A minibinder against a DUF302 domain protein from Methylobacterium

The binder covered a surface of its target, a DUF302 domain-containing protein from Methylobacterium, formed by the edge of a β-sheet and the helices beside it. A strand of the 81-residue binder paired with that edge through backbone hydrogen bonds, while nearby loops and a helix reached over the surroundings. Nothing here was measured: the structures and the effects on binding were all computed.

The target sequence was: MTETLDRLQTQVTEGGFTVVARVPHAKAAKGVGVDLRPTEVLIFGNPKGGTPLMACDQRIGLDLPLRALAWEDAAGKVWLAMPDPETFRSRYDLGTACDGPIQAMRAGIVRLMDKATEP

The starting binder sequence was: RAEILGEEATDERVRFDVRDDAGRERVLVLEKVPGERVLGLRLDGVPPLPIIPADGRPTTREENVALARVFAENVDALLAQ

Modelled complex:
């Protein structure tokens, strides 16, 4: 599991993003006496992607910077997930005004996920 | 846990029909996104959550069902978010 976010962090850094934090949920859970299967979040962003969205609607700042979740399921399979920026359209009732920035951010997210999960 | 009312699965799409704790019927879908390696997880038409296997290998129907079932069984937690 940790390797997945290490690979994503490399791609994020090479892509010009800033890594904000790693949130080691399973490590933190051990601190409160709970054995949580491997679970970790990577927080990252850059102004080039986020600023056009917040210029459209400042409330999108609640959803930024981006977060990626990696986790290991009960079968030992590891997954990677990230939020879909398309949710901003419905959450803030944007219509089509922010389509360009939303689509650009989504395309970047898919590219990062693909590169972090290459065989 | 939510009540599973129905399950339909192919190699490309998994659908669960569930009843939440309030007695409302919900539809959860996990499907392959055309042209992308990510899977989209959608609840009642809410824009999908992109999910991808970390090993970069195509998922099996069984793996998709297992992933989708976890979300379907815990739909009330998703709705509380």
């Amino acid at each position: 599991m940790t390797e997945t976010l290490d690979r994503l962090q490399t791609q994020v850094t090479e892509g010009g993003f800033t890594v904000v934090a790693r949130v080691p949920h399973a490590k933190a859970a051990k601190g409160v006496g709970v054995d949580l299967r491997p679970t970790e979040v990577l927080i990252f962003g850059n102004p080039k992607g986020g600023t056009p969205l917040m210029a459209c609607d400042q409330r999108i700042g609640l959803d930024l910077p981006l977060r990626a979740l990696a986790w290991e399921d009960a079968a030992g399979k590891v997954w990677l997930a990230m939020p879909d920026p398309e949710t901003f359209r419905s959450r803030y009732d944007l219509g089509t005004a922010c389509d360009g920035p939303i689509q650009a951010m989504r395309a970047g997210i898919v590219r990062l996920m693909d590169k972090a999960t290459e065989p | 846990r939510a009540e599973i009312l129905g399950e339909e699965a192919t190699d490309e799409r998994v659908r669960f029909d569930v009843r939440d704790d309030a007695g409302r019927e919900r539809v959860l879908v996990l499907e392959k996104v055309p042209g992308e390696r990510v899977l989209g997880l959608r609840l009642d038409g809410v824009p999908p959550l992109p999910i991808i296997p970390a090993d970069g290998r195509p998922t099996t129907r069984e793996e998709n069902v297992a992933l989708a079932r976890v979300f379907a069984e815990n739909v009330d937690a998703l709705l509380a978010q």

Each variant made one replacement in the current lead, the best design up to that point, and was compared with it.

The first variant was E63F. Glu63, in the binder's helix, lay against target Lys77 and formed a salt bridge with it. The calculation strongly disfavored the change, and the complex could no longer be modelled reliably. Phenylalanine is bulky and cannot balance a lysine's charge, and either property may have been responsible.

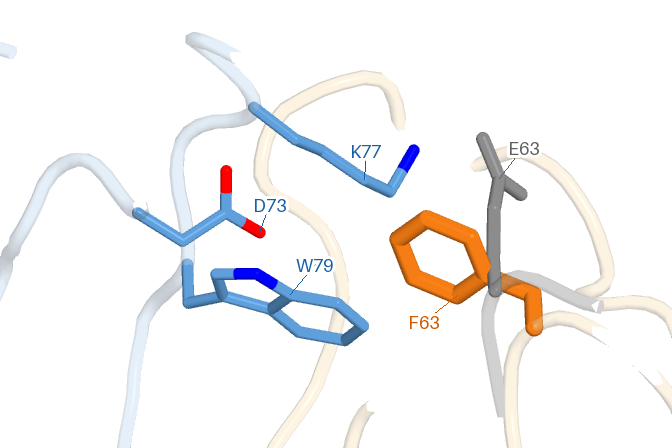
E63F is shown near target Asp73, Lys77 and Trp79, with the old side chain gray, the new one orange and target residues blue. Throughout, dashed lines are the polar contacts of just the one model drawn; the description keeps to bonds found in a majority of the models.

E36F changed a binder loop glutamate that paired with target Arg106 and touched target Val110. Computed binding went down. The phenylalanine still met Val110, but the salt bridge was gone. Binder Val38 also shifted from target Met113 to Val110, and binder Ile51 lost target Trp71. Hydrophobic contact apparently did not make up for these losses.

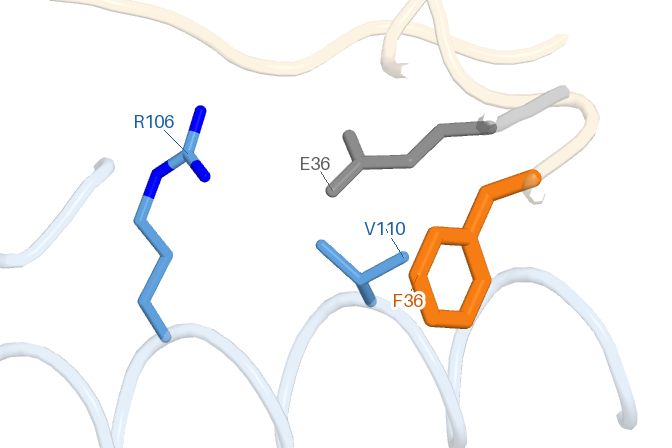
E36F is shown with target Arg106 and Val110.

L39N replaced a leucine in a binder strand that only grazed target Trp79. Predicted binding was essentially unchanged, and the starting design remained the current lead. Asparagine made no lasting contact with the target, and binder Pro50 lost touch with target Pro83. The leucine's marginal contact seemed dispensable.

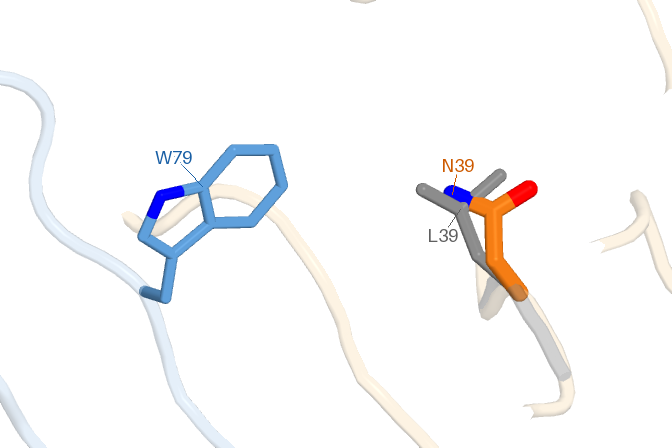
L39N is shown with target Trp79.

L67V shortened a binder helix residue that rested against target Trp79. This variant was predicted to bind worse. Valine still reached the tryptophan, and the backbone of binder Ala54 gained a hydrogen bond to target Arg7, so the contacts alone did not explain the decline. A shorter, β-branched side chain may have covered the ring less well or suited the helix less.

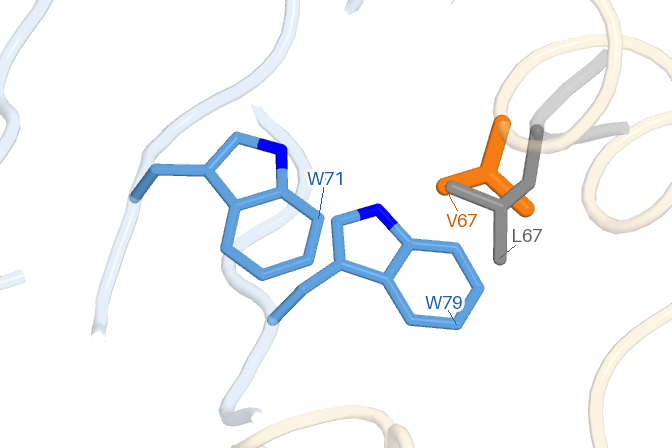
L67V is shown with target Trp71 and Trp79.

D55Y removed a binder loop aspartate that, like Glu63, formed a salt bridge with target Lys77. Computed binding fell sharply, and no dependable arrangement of the two proteins emerged. Losing the negative charge was a plausible cause, although a large ring might also have been hard to accommodate in this loop.

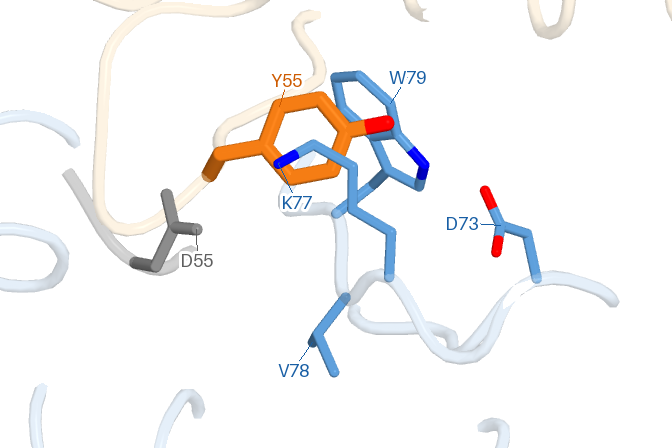
D55Y is shown laid onto the earlier design's pose, with target Asp73, Lys77, Val78 and Trp79.

L39D returned to the binder leucine at the fringe of target Trp79. It was predicted to impair binding, and the binder's placement became uncertain. Since the similarly sized asparagine had been tolerated, the likelier problem was the charge, which is costly to shield from water in partly buried surroundings.

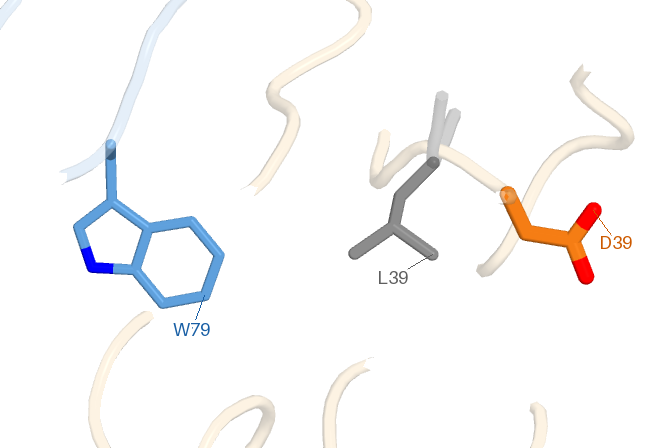
L39D is shown with target Trp79.

R1H altered the binder's first residue, which had no persistent contact with the target. The calculation favored it, and this variant became the current lead. Histidine made no lasting contact either, so the interface offered no explanation for the gain.

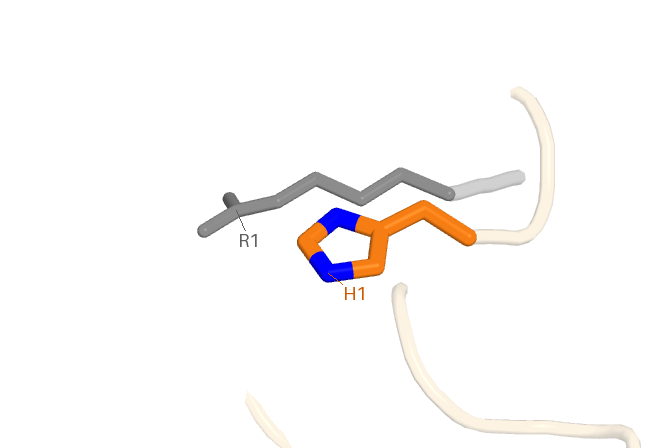
R1H is shown with no target residue close enough to be drawn.

A54I enlarged a binder loop alanine that nestled against target Thr4 and Val78 and shared a backbone hydrogen bond with Val78. The variant was predicted to bind far worse. Its position on the target could not be established with confidence. The alanine's methyl group probably occupied a space too tight for a branched side chain.

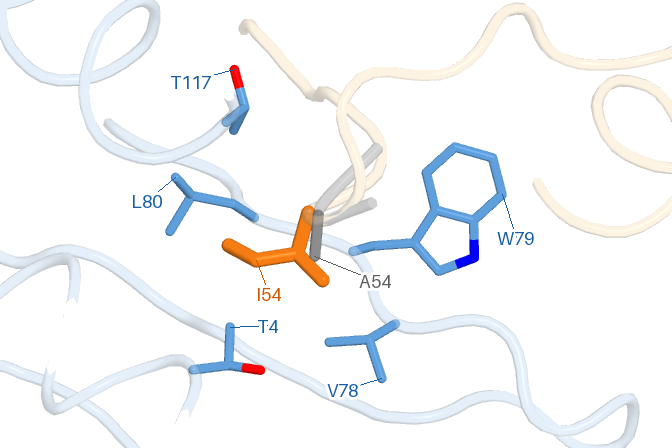
A54I is shown with target Thr4, Val78, Trp79, Leu80 and Thr117.

A54Y put an aromatic ring at the same binder position, where alanine met target Thr4 and Val78. Computed binding dropped steeply, again without a trustworthy model of the complex. With two differently shaped large residues faring alike, crowding was the simplest inference: extra bulk could pry the binder's backbone away from its hydrogen bond to Val78.

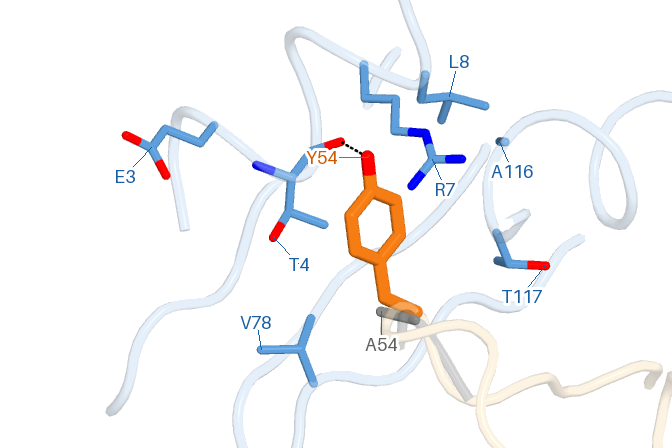
A54Y is shown with nearby target residues including Thr4, Arg7, Val78 and Thr117.

D55I exchanged binder Asp55, the salt-bridge partner of target Lys77, for an aliphatic residue. It was heavily disfavored by the calculation, which found no reliable binding geometry. Isoleucine and tyrosine differ in shape but both lack a negative charge. Together with E63F, they suggested that Lys77 needed acidic partners, though all these replacements also added bulk.

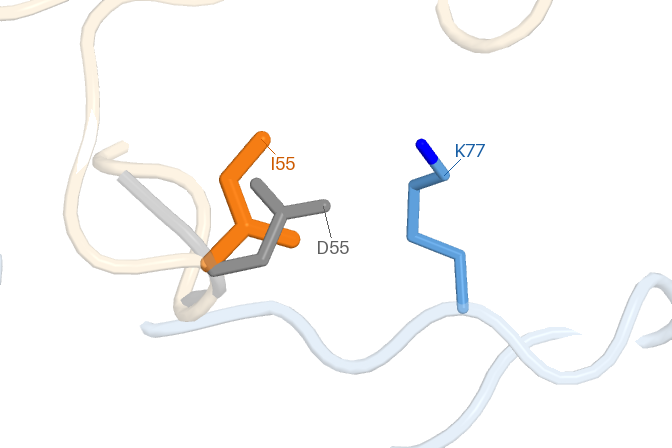
D55I is shown with target Lys77.

P50E lay in the binder's pairing strand, where Pro50 made a backbone hydrogen bond with target Met82 and touched target Met82, Asp84 and Met113. Computed binding hardly moved. Glutamate kept the hydrogen bond and gained a salt bridge to target Arg106, but it lost Met113 and sat against the like-charged Asp84. Nearby, binder Pro48 gained a backbone hydrogen bond with Asp84 and contact with target Asp84 and Thr87, while binder Pro47 left target Glu86. The gains and costs may have cancelled.

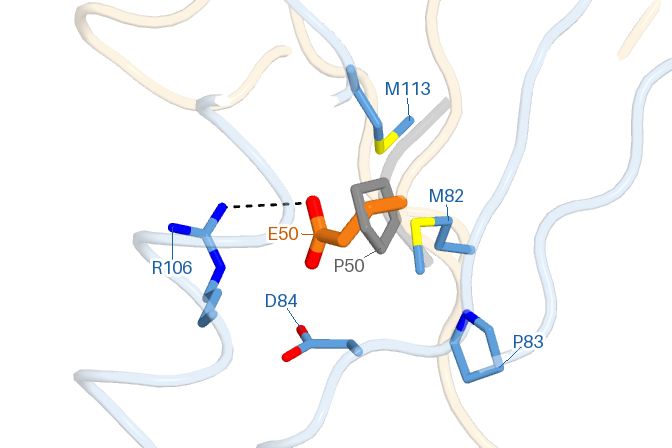
P50E is shown with target Met82, Pro83, Asp84, Arg106 and Met113.

P50L gave a nonpolar side chain to that same binder site, where proline lay against target Met82, Asp84 and Met113. It was predicted to improve binding greatly and was carried forward, joining R1H in the current lead. Leucine preserved the backbone bond to Met82 and touched Asp84, Arg106 and Met113. Binder Pro48 made the same new contacts as in P50E, while binder Pro47 lost target Glu86 and Thr87. Because the Pro48 contacts arose in both variants, they were unlikely to explain the gain alone. More probably, leucine filled the space between Met113 and the hydrocarbon stem of Arg106 without bringing a negative charge up to Asp84.

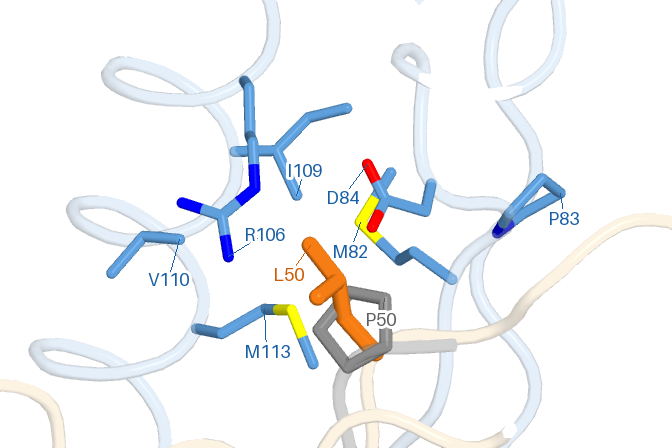
P50L is shown with surrounding target residues including Met82, Asp84, Arg106 and Met113.

P48L replaced another proline in the binder's pairing strand, which now touched target Asp84 and Thr87 and shared a backbone hydrogen bond with Asp84. Computed binding went up, making this the current lead. Leucine retained only the hydrogen bond, and binder Val38 lost target Met113. However, binder Pro47 settled against target Asp84 and Glu86, and its backbone bonded to Thr87. The benefit may have come from removing proline's rigid ring and letting the neighboring backbone fit more closely.

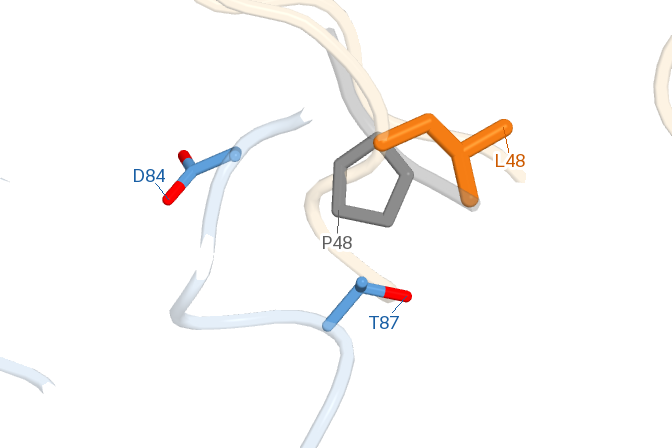
P48L is shown with target Asp84 and Thr87.

L49Y changed the intervening binder residue, which by then only brushed target Met82, Pro83 and Asp84. The calculation showed no real preference, so leucine stayed. Tyrosine made firmer contact with Pro83, as aromatic rings often do with proline, but the added contact seemed to contribute little.

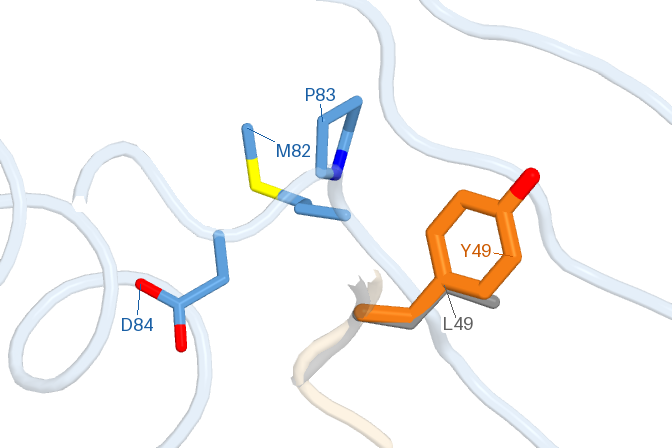
L49Y is shown with target Met82, Pro83 and Asp84.

V46A trimmed a valine in the binder's pairing strand that leaned on target Ser90. The variant was predicted to bind about as well as the current lead and was not kept. Alanine scarcely reached Ser90, while binder Val38 regained target Met113. The serine contact was probably minor, or its weakening was offset.

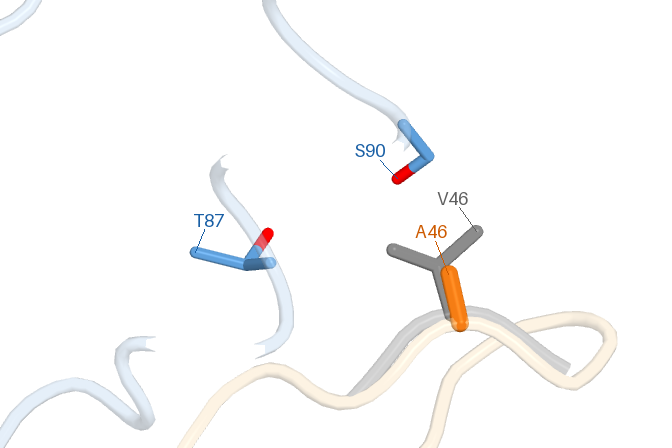
V46A is shown with target Thr87 and Ser90.

I51R introduced a positive charge into the binder's pairing strand, where Ile51 sat against target Trp79. The calculation disfavored it by a wide margin. Arginine touched more of the target, reaching Trp71 and Ala81 as well as Trp79, but these nonpolar neighbors offered no countercharge. Elsewhere, binder Glu36 lost its salt bridge to target Arg106 and approached target Asp114, and binder Glu63 lay less closely against target Lys77. Binder Arg42 paired with target Glu86 but also neared Arg106. A charge on this hydrophobic patch likely unsettled the wider interface.

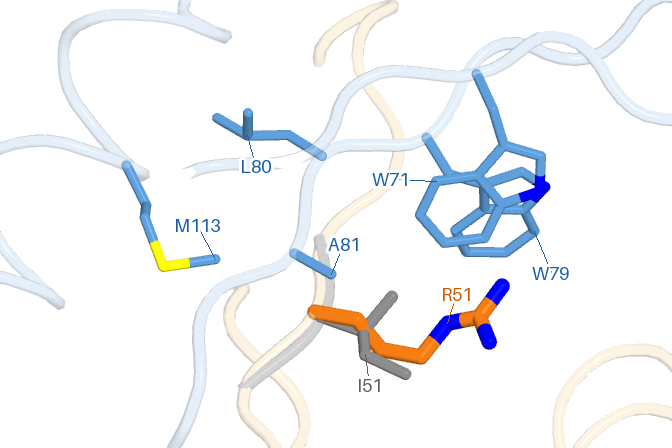
I51R is shown with target Trp71, Trp79, Leu80, Ala81 and Met113.

T59S removed a methyl group from a binder loop threonine that touched target Trp79. Predicted binding stayed level, and the current lead stood. Serine still met the ring, as binder Glu63 now did, so the methyl seemed unnecessary. Binder Val38 and Ile52 lost target Val110 and Thr117, respectively. Binder Glu36 again moved from target Arg106 toward Asp114, suggesting that this shift alone had not caused the decline with I51R.

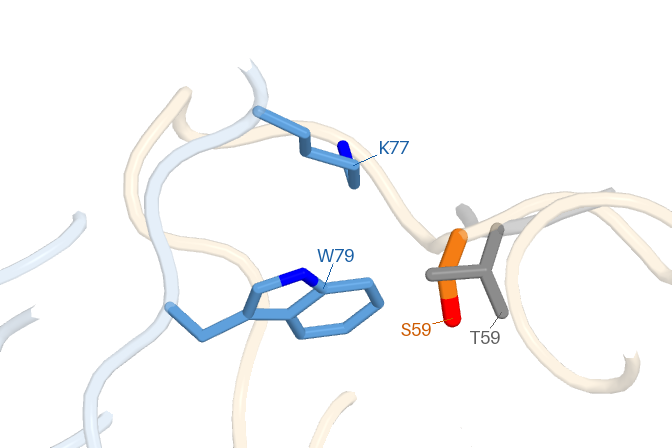
T59S is shown with target Lys77 and Trp79.

L48M revisited binder Leu48, whose contact was its backbone hydrogen bond with target Asp84. Computed binding was much the same, and leucine was retained. Methionine made the same bond and nothing more, consistent with a position where the backbone mattered more than the side chain.

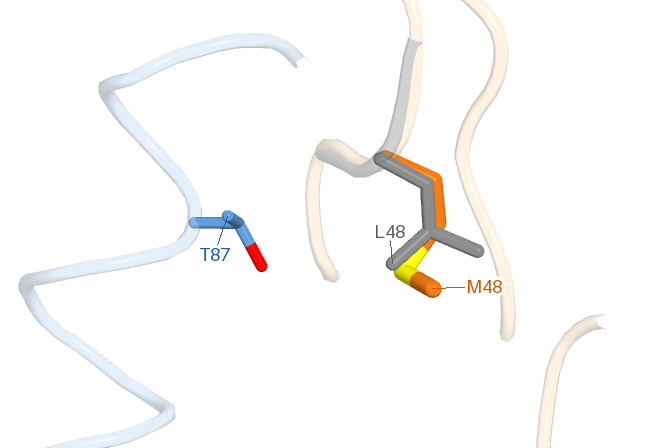
L48M is shown with target Thr87.

The best design overall carried R1H, P48L and P50L, and it was predicted to bind far better than the starting design, with a confidently modelled interface.

Its sequence was: HAEILGEEATDERVRFDVRDDAGRERVLVLEKVPGERVLGLRLDGVPLLLIIPADGRPTTREENVALARVFAENVDALLAQ

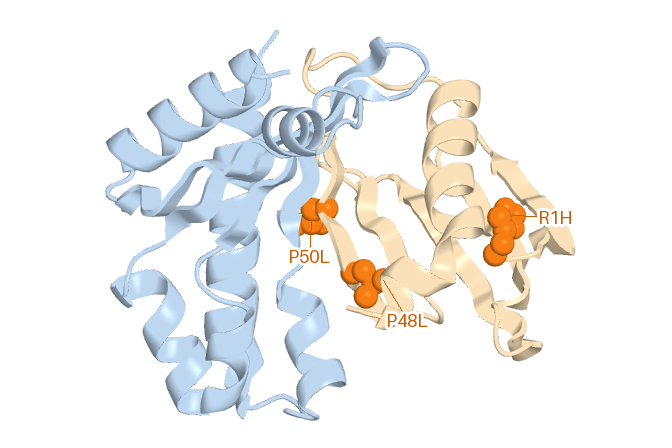
The final complex is shown with the target pale blue, the binder pale orange and the side chains that differ from the start as orange spheres.

Taken together, the predictions favored a binder strand running along the target's sheet edge, with backbone hydrogen bonds from binder positions 48, 50, 52 and 54 to target Asp84, Met82, Leu80 and Val78. Leucine was the best residue tried at 50, facing target Arg106 and Met113, while leucine or methionine served at 48. Target Trp79 was best covered by nonpolar binder side chains, Ile51 and Leu67, and binder position 54 called for something as small as alanine. Acidic residues were preferred at binder positions 55 and 63, beside target Lys77, and glutamate outdid phenylalanine at 36, near target Arg106. Binder Arg37 and Ile52 also contacted the target but were never varied.

Binder positions 46, 49 and 59 tolerated the replacements tried, and histidine at 1 was favored for no evident reason. The predictions argued against bulk at 54, hydrophobic substitutes for the acids around Lys77, a shorter side chain at 67, and charges near Trp79, whether arginine at 51 or aspartate at 39.